User: The target is the phosphocarrier protein HPr.

Target sequence: MVEKNITIANPSGLHTRPAKRIVDVARAFASEITFIKEGRDGSAKNLLKLMKLGITLGNTITVRCEGEDESAALESISAALASLSE

Starting nanobody, numbered sequentially along the chain: QVQLVESGGGSVQAGGSLRLSCVASGDISSFYVVGWFRQAPGKEREGVAALRINIGIAYYADSVKGRFTVSLDNAKNTVYLQMNSLKPEDTALYYCAAREYTDDDDDYPLKYTYWGQGTQVTVSA

In silico complex, binder last:
Amino acid sequence: MVEKNITIANPSGLHTRPAKRIVDVARAFASEITFIKEGRDGSAKNLLKLMKLGITLGNTITVRCEGEDESAALESISAALASLSE
Amino acid sequence: QVQLVESGGGSVQAGGSLRLSCVASGDISSFYVVGWFRQAPGKEREGVAALRINIGIAYYADSVKGRFTVSLDNAKNTVYLQMNSLKPEDTALYYCAAREYTDDDDDYPLKYTYWGQGTQVTVSA
């Protein structure tokens, strides 16, 4: 299991389009990928669960990955979050 | 039954390069993801790279990013792992693995269904 704290920097946070992009990245990995915000969590592989977390600009979240490809998953999700522009 | 066969392993000195091949017996374009995994002695197997087959996007573990590149040759049913700037820490048995698309609950851990037997990579100081 690996994890990292990430502060959301894109204007829309994880609204529908940014959230869909994150889900697409997450589904490339076999690992469980969990976003954690203020004690609530949701799978990064499920659009509805991810959006229910209410992640907005300036929020700090924990990205947790667990599985055989957990390191590749964490790196790729981190890069995808950093690349969000809208 | 789909079979995956790795080749291209060997011994090199640090800073060297190797290219691994993963040949599929069936149509490689039917897979959703092909991944590369490695297992060093006394360690758990770890995924180092993954390729989304139909869109050609590759993902990498931080430990190999910038040094390893995954590519696909559809005509040859082959996925390659180009390994550059090799380090002694890259010494491991390398496997390719594949999984098909599944319309499952994403709370469900996904597993790679098909595995090769592995090819040894040894990097000496």

Model: All structures and outcomes here come from computed predictions of the interface, not from measurements.

User: What does Y59F do in the nanobody's CDR2?

Model: Predicted affinity falls sharply. Y59 rests against target V25, A28, F29 and S76, whereas the mutant has no reliable bound model. Phenylalanine keeps the ring, so the hydroxyl seems to matter, though the contacts don't show why.

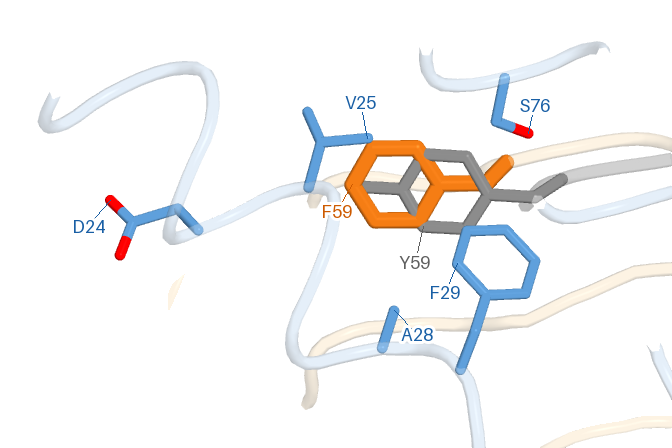
Y59F near target V25, A28, F29 and S76, with the old side chain gray, the new one orange and target residues blue. Only one of the repeated predictions is pictured each time, with dashes for its possible hydrogen bonds; the description keeps to bonds found in a majority of the models.

User: What about V33S in CDR1 with R52N in CDR2?

Model: Predicted binding is much weaker, and the complex cannot be modelled with confidence. V33 and R52 both lie against A28 on a target helix. Small polar replacements may cover its methyl group poorly, but either mutation could be responsible.

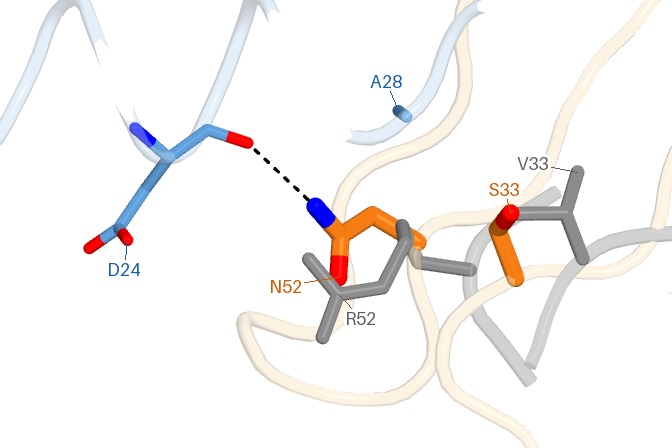
V33S and R52N beside target D24 and A28.

User: How do T102S and P109K fare in CDR3?

Model: Predicted affinity increases, and this design becomes the current lead. S102 keeps threonine's backbone hydrogen bond to target R27. P109 sat against target E32, while K109 only grazes it and nearby residues, including E66 and G67. A positive charge may suit those glutamates, although the two mutations are not separated.

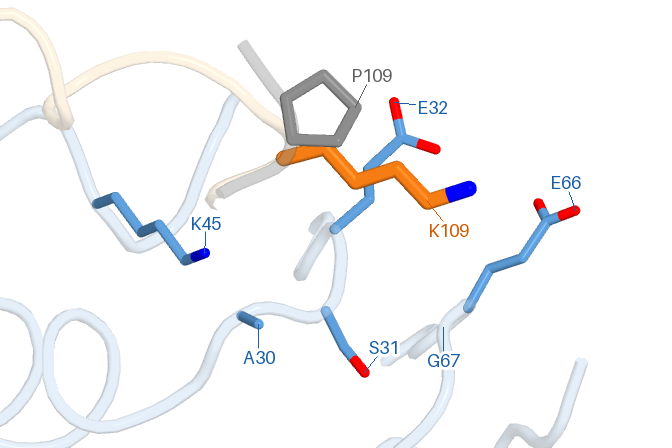
P109K near target A30, E32, K45, E66 and G67.

User: And V33S with Y101F in CDR3?

Model: The result is a large decrease in predicted affinity, with no dependable placement on the target. In the current lead, V33 contacts target A28 and Y101 only brushes target R27. The recurrence of V33S makes it a suspect, without clearing Y101F.

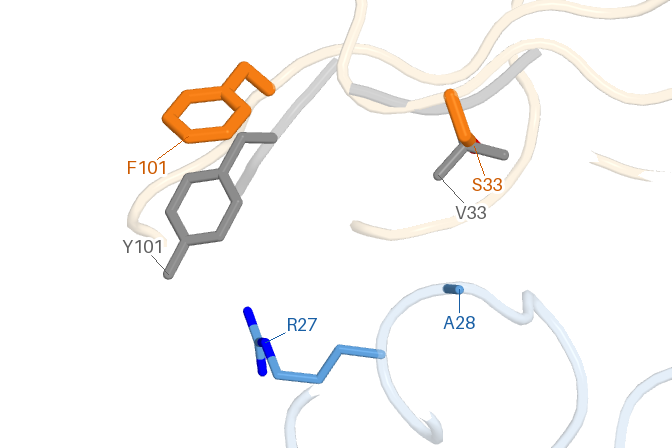
V33S and Y101F near target R27 and A28, overlaid on the earlier design's pose.

User: What happens when V33S is paired with R99Y in CDR3?

Model: Predicted affinity drops steeply. S33 trades packing on target A28 for a hydrogen bond to its backbone. R99 bonded to the backbone of target R27 and A28; Y99 instead bonds to that of F29 and leans on A30.

New contacts form elsewhere, but the framework loses the backbone bond from G47 to target E68, along with packing by A61 and K65 on target S71 and E75. The gains apparently fail to make up for that loosened grip.

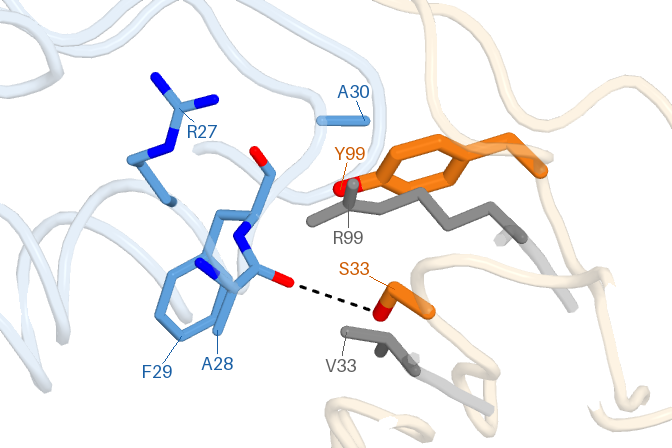
V33S and R99Y beside target R27, A28, F29 and A30.

User: What comes of A50V in CDR2 plus L110I in CDR3?

Model: Predicted binding is stronger, so both mutations enter the current lead. A50 hardly reached target A28, whereas the larger valine nestles against target F29 and D69, plausibly filling a gap. I110 retains leucine's backbone bond and packing with target A30 but loses contact with K45.

Elsewhere, binder R99 gains packing on target A30 and Y112 gains a hydrogen bond to target D69, while S102 loses its bond to target R27.

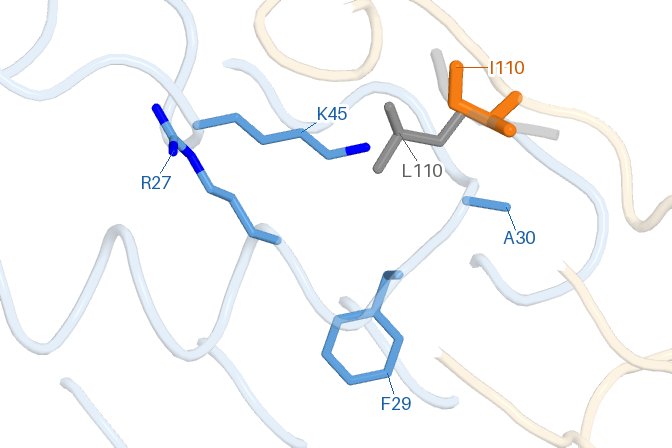
L110I near target R27, F29, A30 and K45.

User: How about R99L together with I110S?

Model: Predicted affinity is essentially unchanged, and the current lead stays. L99 gives up arginine's bonds to the target backbone and makes no lasting contact. S110 stops packing on target A30 but keeps the backbone bond, which needs no particular side chain. Binder K109 picks up target S31. The lost contacts appear dispensable here, unless the changes offset each other.

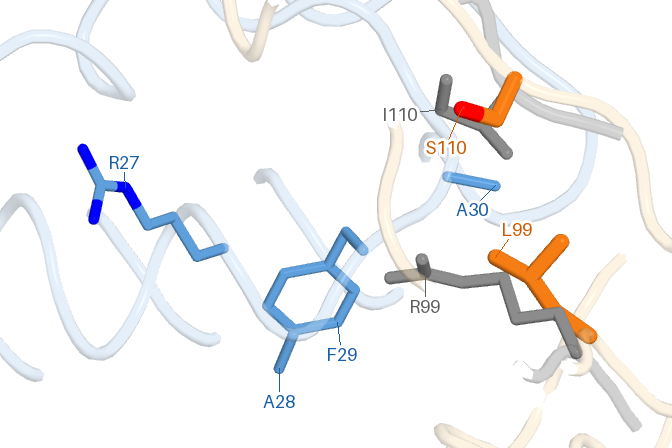
R99L and I110S beside target R27, A28, F29 and A30.

User: What if V50A restores the original alanine?

Model: Predicted affinity decreases greatly. Packing on target F29 and D69 gives way to a faint touch on A28. The contact of R99 with target A30 and the bond from Y112 to target D69 also disappear. This single mutation suggests that valine's bulk both fills space and supports neighboring CDR3 contacts.

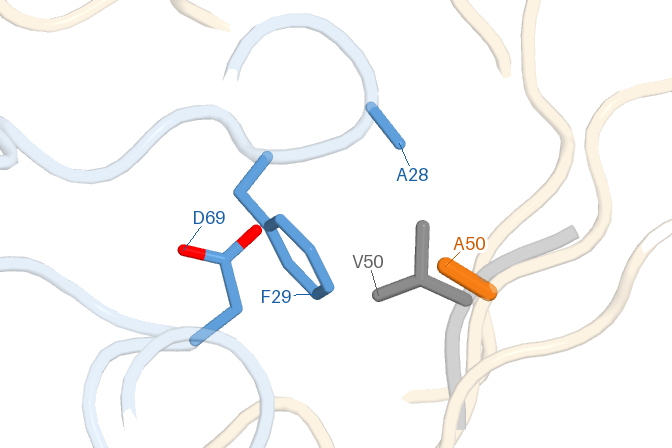
V50A near target A28, F29 and D69.

User: What is the effect of Y59L?

Model: Predicted binding becomes far weaker, with no trustworthy bound arrangement. Leucine is hydrophobic but lacks the flat ring that tyrosine lays across target V25, A28, F29 and S76. Since phenylalanine also fares badly, this patch seems to favor the whole tyrosine, hydroxyl included.

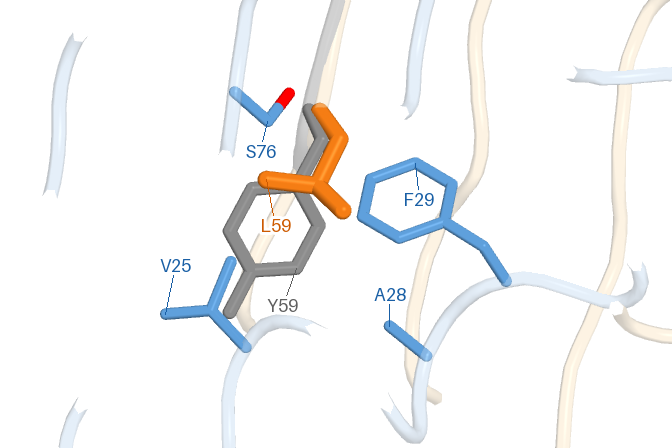
Y59L near target V25, A28, F29 and S76, overlaid on the earlier design's pose.

User: And D106E with Y112F, both in CDR3?

Model: Predicted affinity falls a long way. F112 still rests on target A30 but has no hydroxyl to bond with target D69. E106 only skims target S43, where D106 made a backbone hydrogen bond. Packing by R99 on target A30 and by K109 on target G67 goes too. Either lost bond could help explain the decline.

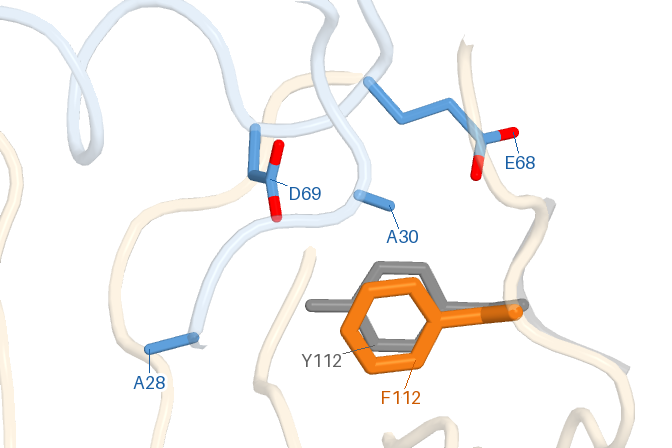
Y112F beside target A28, A30, E68 and D69.

User: What does changing position 110 back, with I110L, do?

Model: Predicted affinity rises, making this the current lead. Both residues pack on target A30 and share a backbone hydrogen bond with it, so the contacts don't explain the gain. The result does point to A50V as the helpful half of the earlier pair.

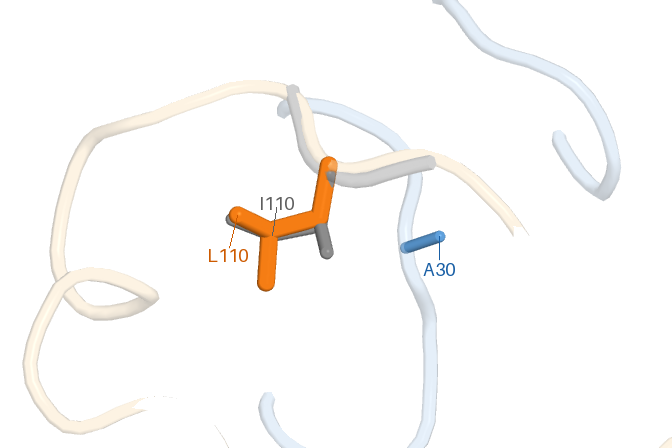
I110L beside target A30.

User: How does a design with R99K and Y112E do?

Model: It shows much weaker predicted binding and yields no convincing complex. In the current lead, R99 bonds to the backbone of target R27 and A28, while Y112 packs on target A30, E68 and D69 and hydrogen-bonds to both acidic residues. Glutamate would bring a like charge there. With R99L tolerated earlier, Y112E is the likelier cause, though it is not isolated.

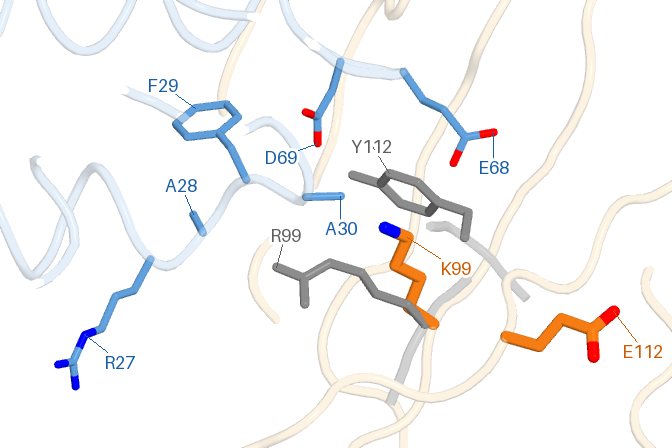
R99K and Y112E near target R27, A28, A30, E68 and D69, overlaid on the earlier design's pose.

User: What about D107N in CDR3 alongside Y112Q?

Model: Again predicted affinity decreases sharply, and the binder's position is uncertain. D107 touches and hydrogen-bonds to S43 on a target strand; asparagine keeps its shape but removes its charge. Glutamine at 112 avoids charge repulsion yet lacks the ring that spans the target's loops. Either loss may contribute.

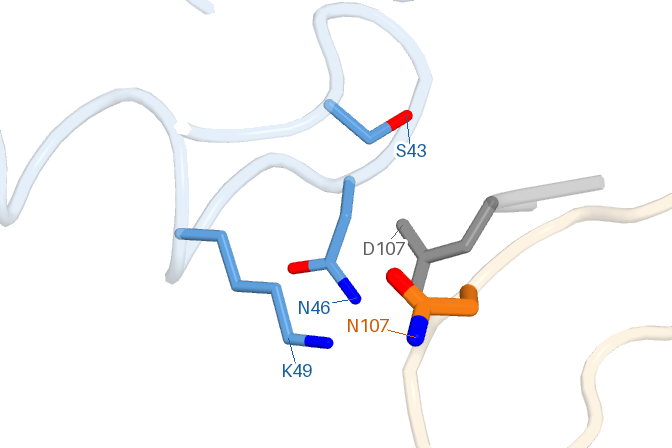
D107N near target S43, N46 and K49.

User: And D106N combined with Y112N?

Model: A large fall in predicted affinity follows, with no credible model of the complex. D106 has only a glancing contact with target N46 in the current lead, whereas Y112 is closely engaged with target A30, E68 and D69. The short asparagine probably cannot replace that tyrosine, although D106N may share the blame.

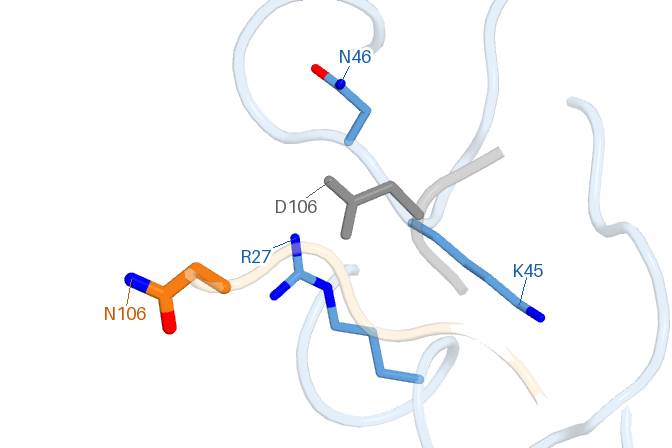
D106N near target R27, K45 and N46, overlaid on the earlier design's pose.

User: What happens with D105L in CDR3?

Model: Predicted binding holds about level, so the current lead is kept. D105 only grazes target R27 and K45, and leucine likewise just brushes R27 and N46. Despite the basic residues nearby, the aspartate's charge seems to add little at this edge of the interface.

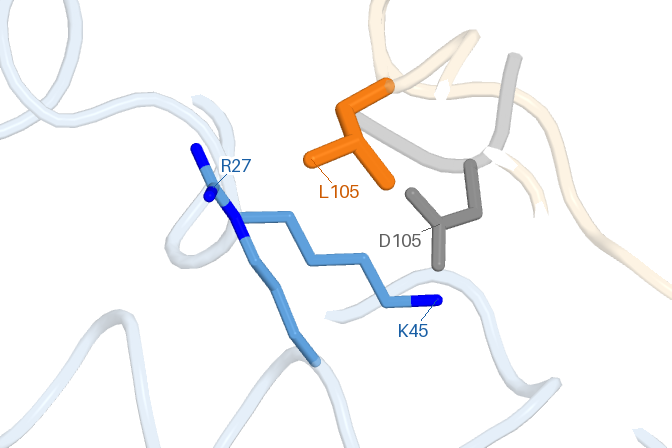
D105L near target R27 and K45.

User: How do V33T and D105Q fare together?

Model: Predicted affinity hardly moves, and neither mutation is carried forward. T33 packs on target A28, which V33 only lightly touches in the current lead, while Q105 makes no persistent target contact. Threonine keeps valine's branched shape, which may be why it is tolerated where designs carrying serine are not.

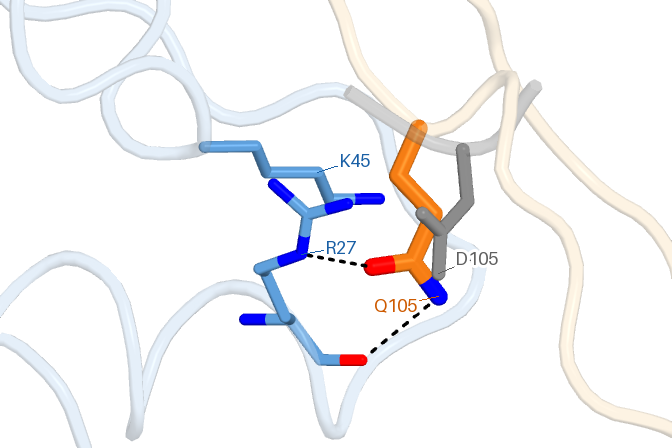
D105Q near target R27 and K45.

User: Which design comes out best overall?

Model: The current lead, carrying A50V, T102S and P109K, has far stronger predicted binding than the start and a confidently modelled interface.

Its sequence: QVQLVESGGGSVQAGGSLRLSCVASGDISSFYVVGWFRQAPGKEREGVAVLRINIGIAYYADSVKGRFTVSLDNAKNTVYLQMNSLKPEDTALYYCAAREYSDDDDDYKLKYTYWGQGTQVTVSA

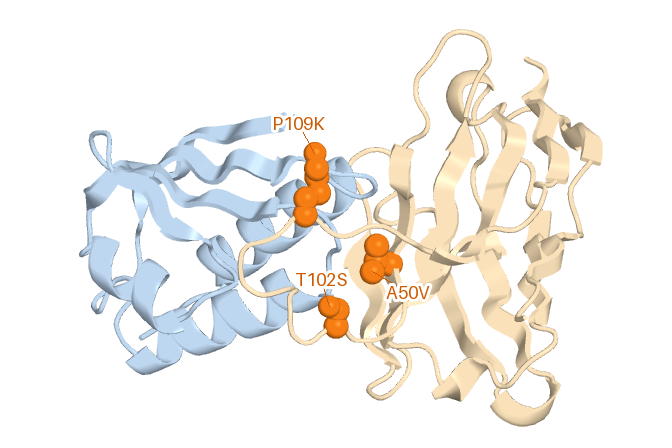
The whole final complex, with the target pale blue, the binder pale orange and side chains that differ from the start as orange spheres.

User: What does this target want from a binder?

Model: The predictions favor close coverage of the target's V25 to A30 stretch and its acidic E68 and D69 loop. Single mutations give the clearest evidence: tyrosine at binder position 59, valine over alanine at 50 against target F29, and leucine over isoleucine at 110 against target A30.

Paired mutations suggest keeping Y112, with its ring on target A30 and its hydroxyl toward D69, and a branched valine or threonine at 33. They also support K109, which forms a salt bridge with target E66 in the final model. The framework contributes through F37, R45 and G47 at target E68 and K65 at target E75, though none of these is varied.

Binder position 105 looks permissive, and 99 accepts leucine in one pairing. The predictions argue against serine at 33, shrinking V50, replacing either key tyrosine even with phenylalanine, and probably placing more negative charge beside the target's acidic loop.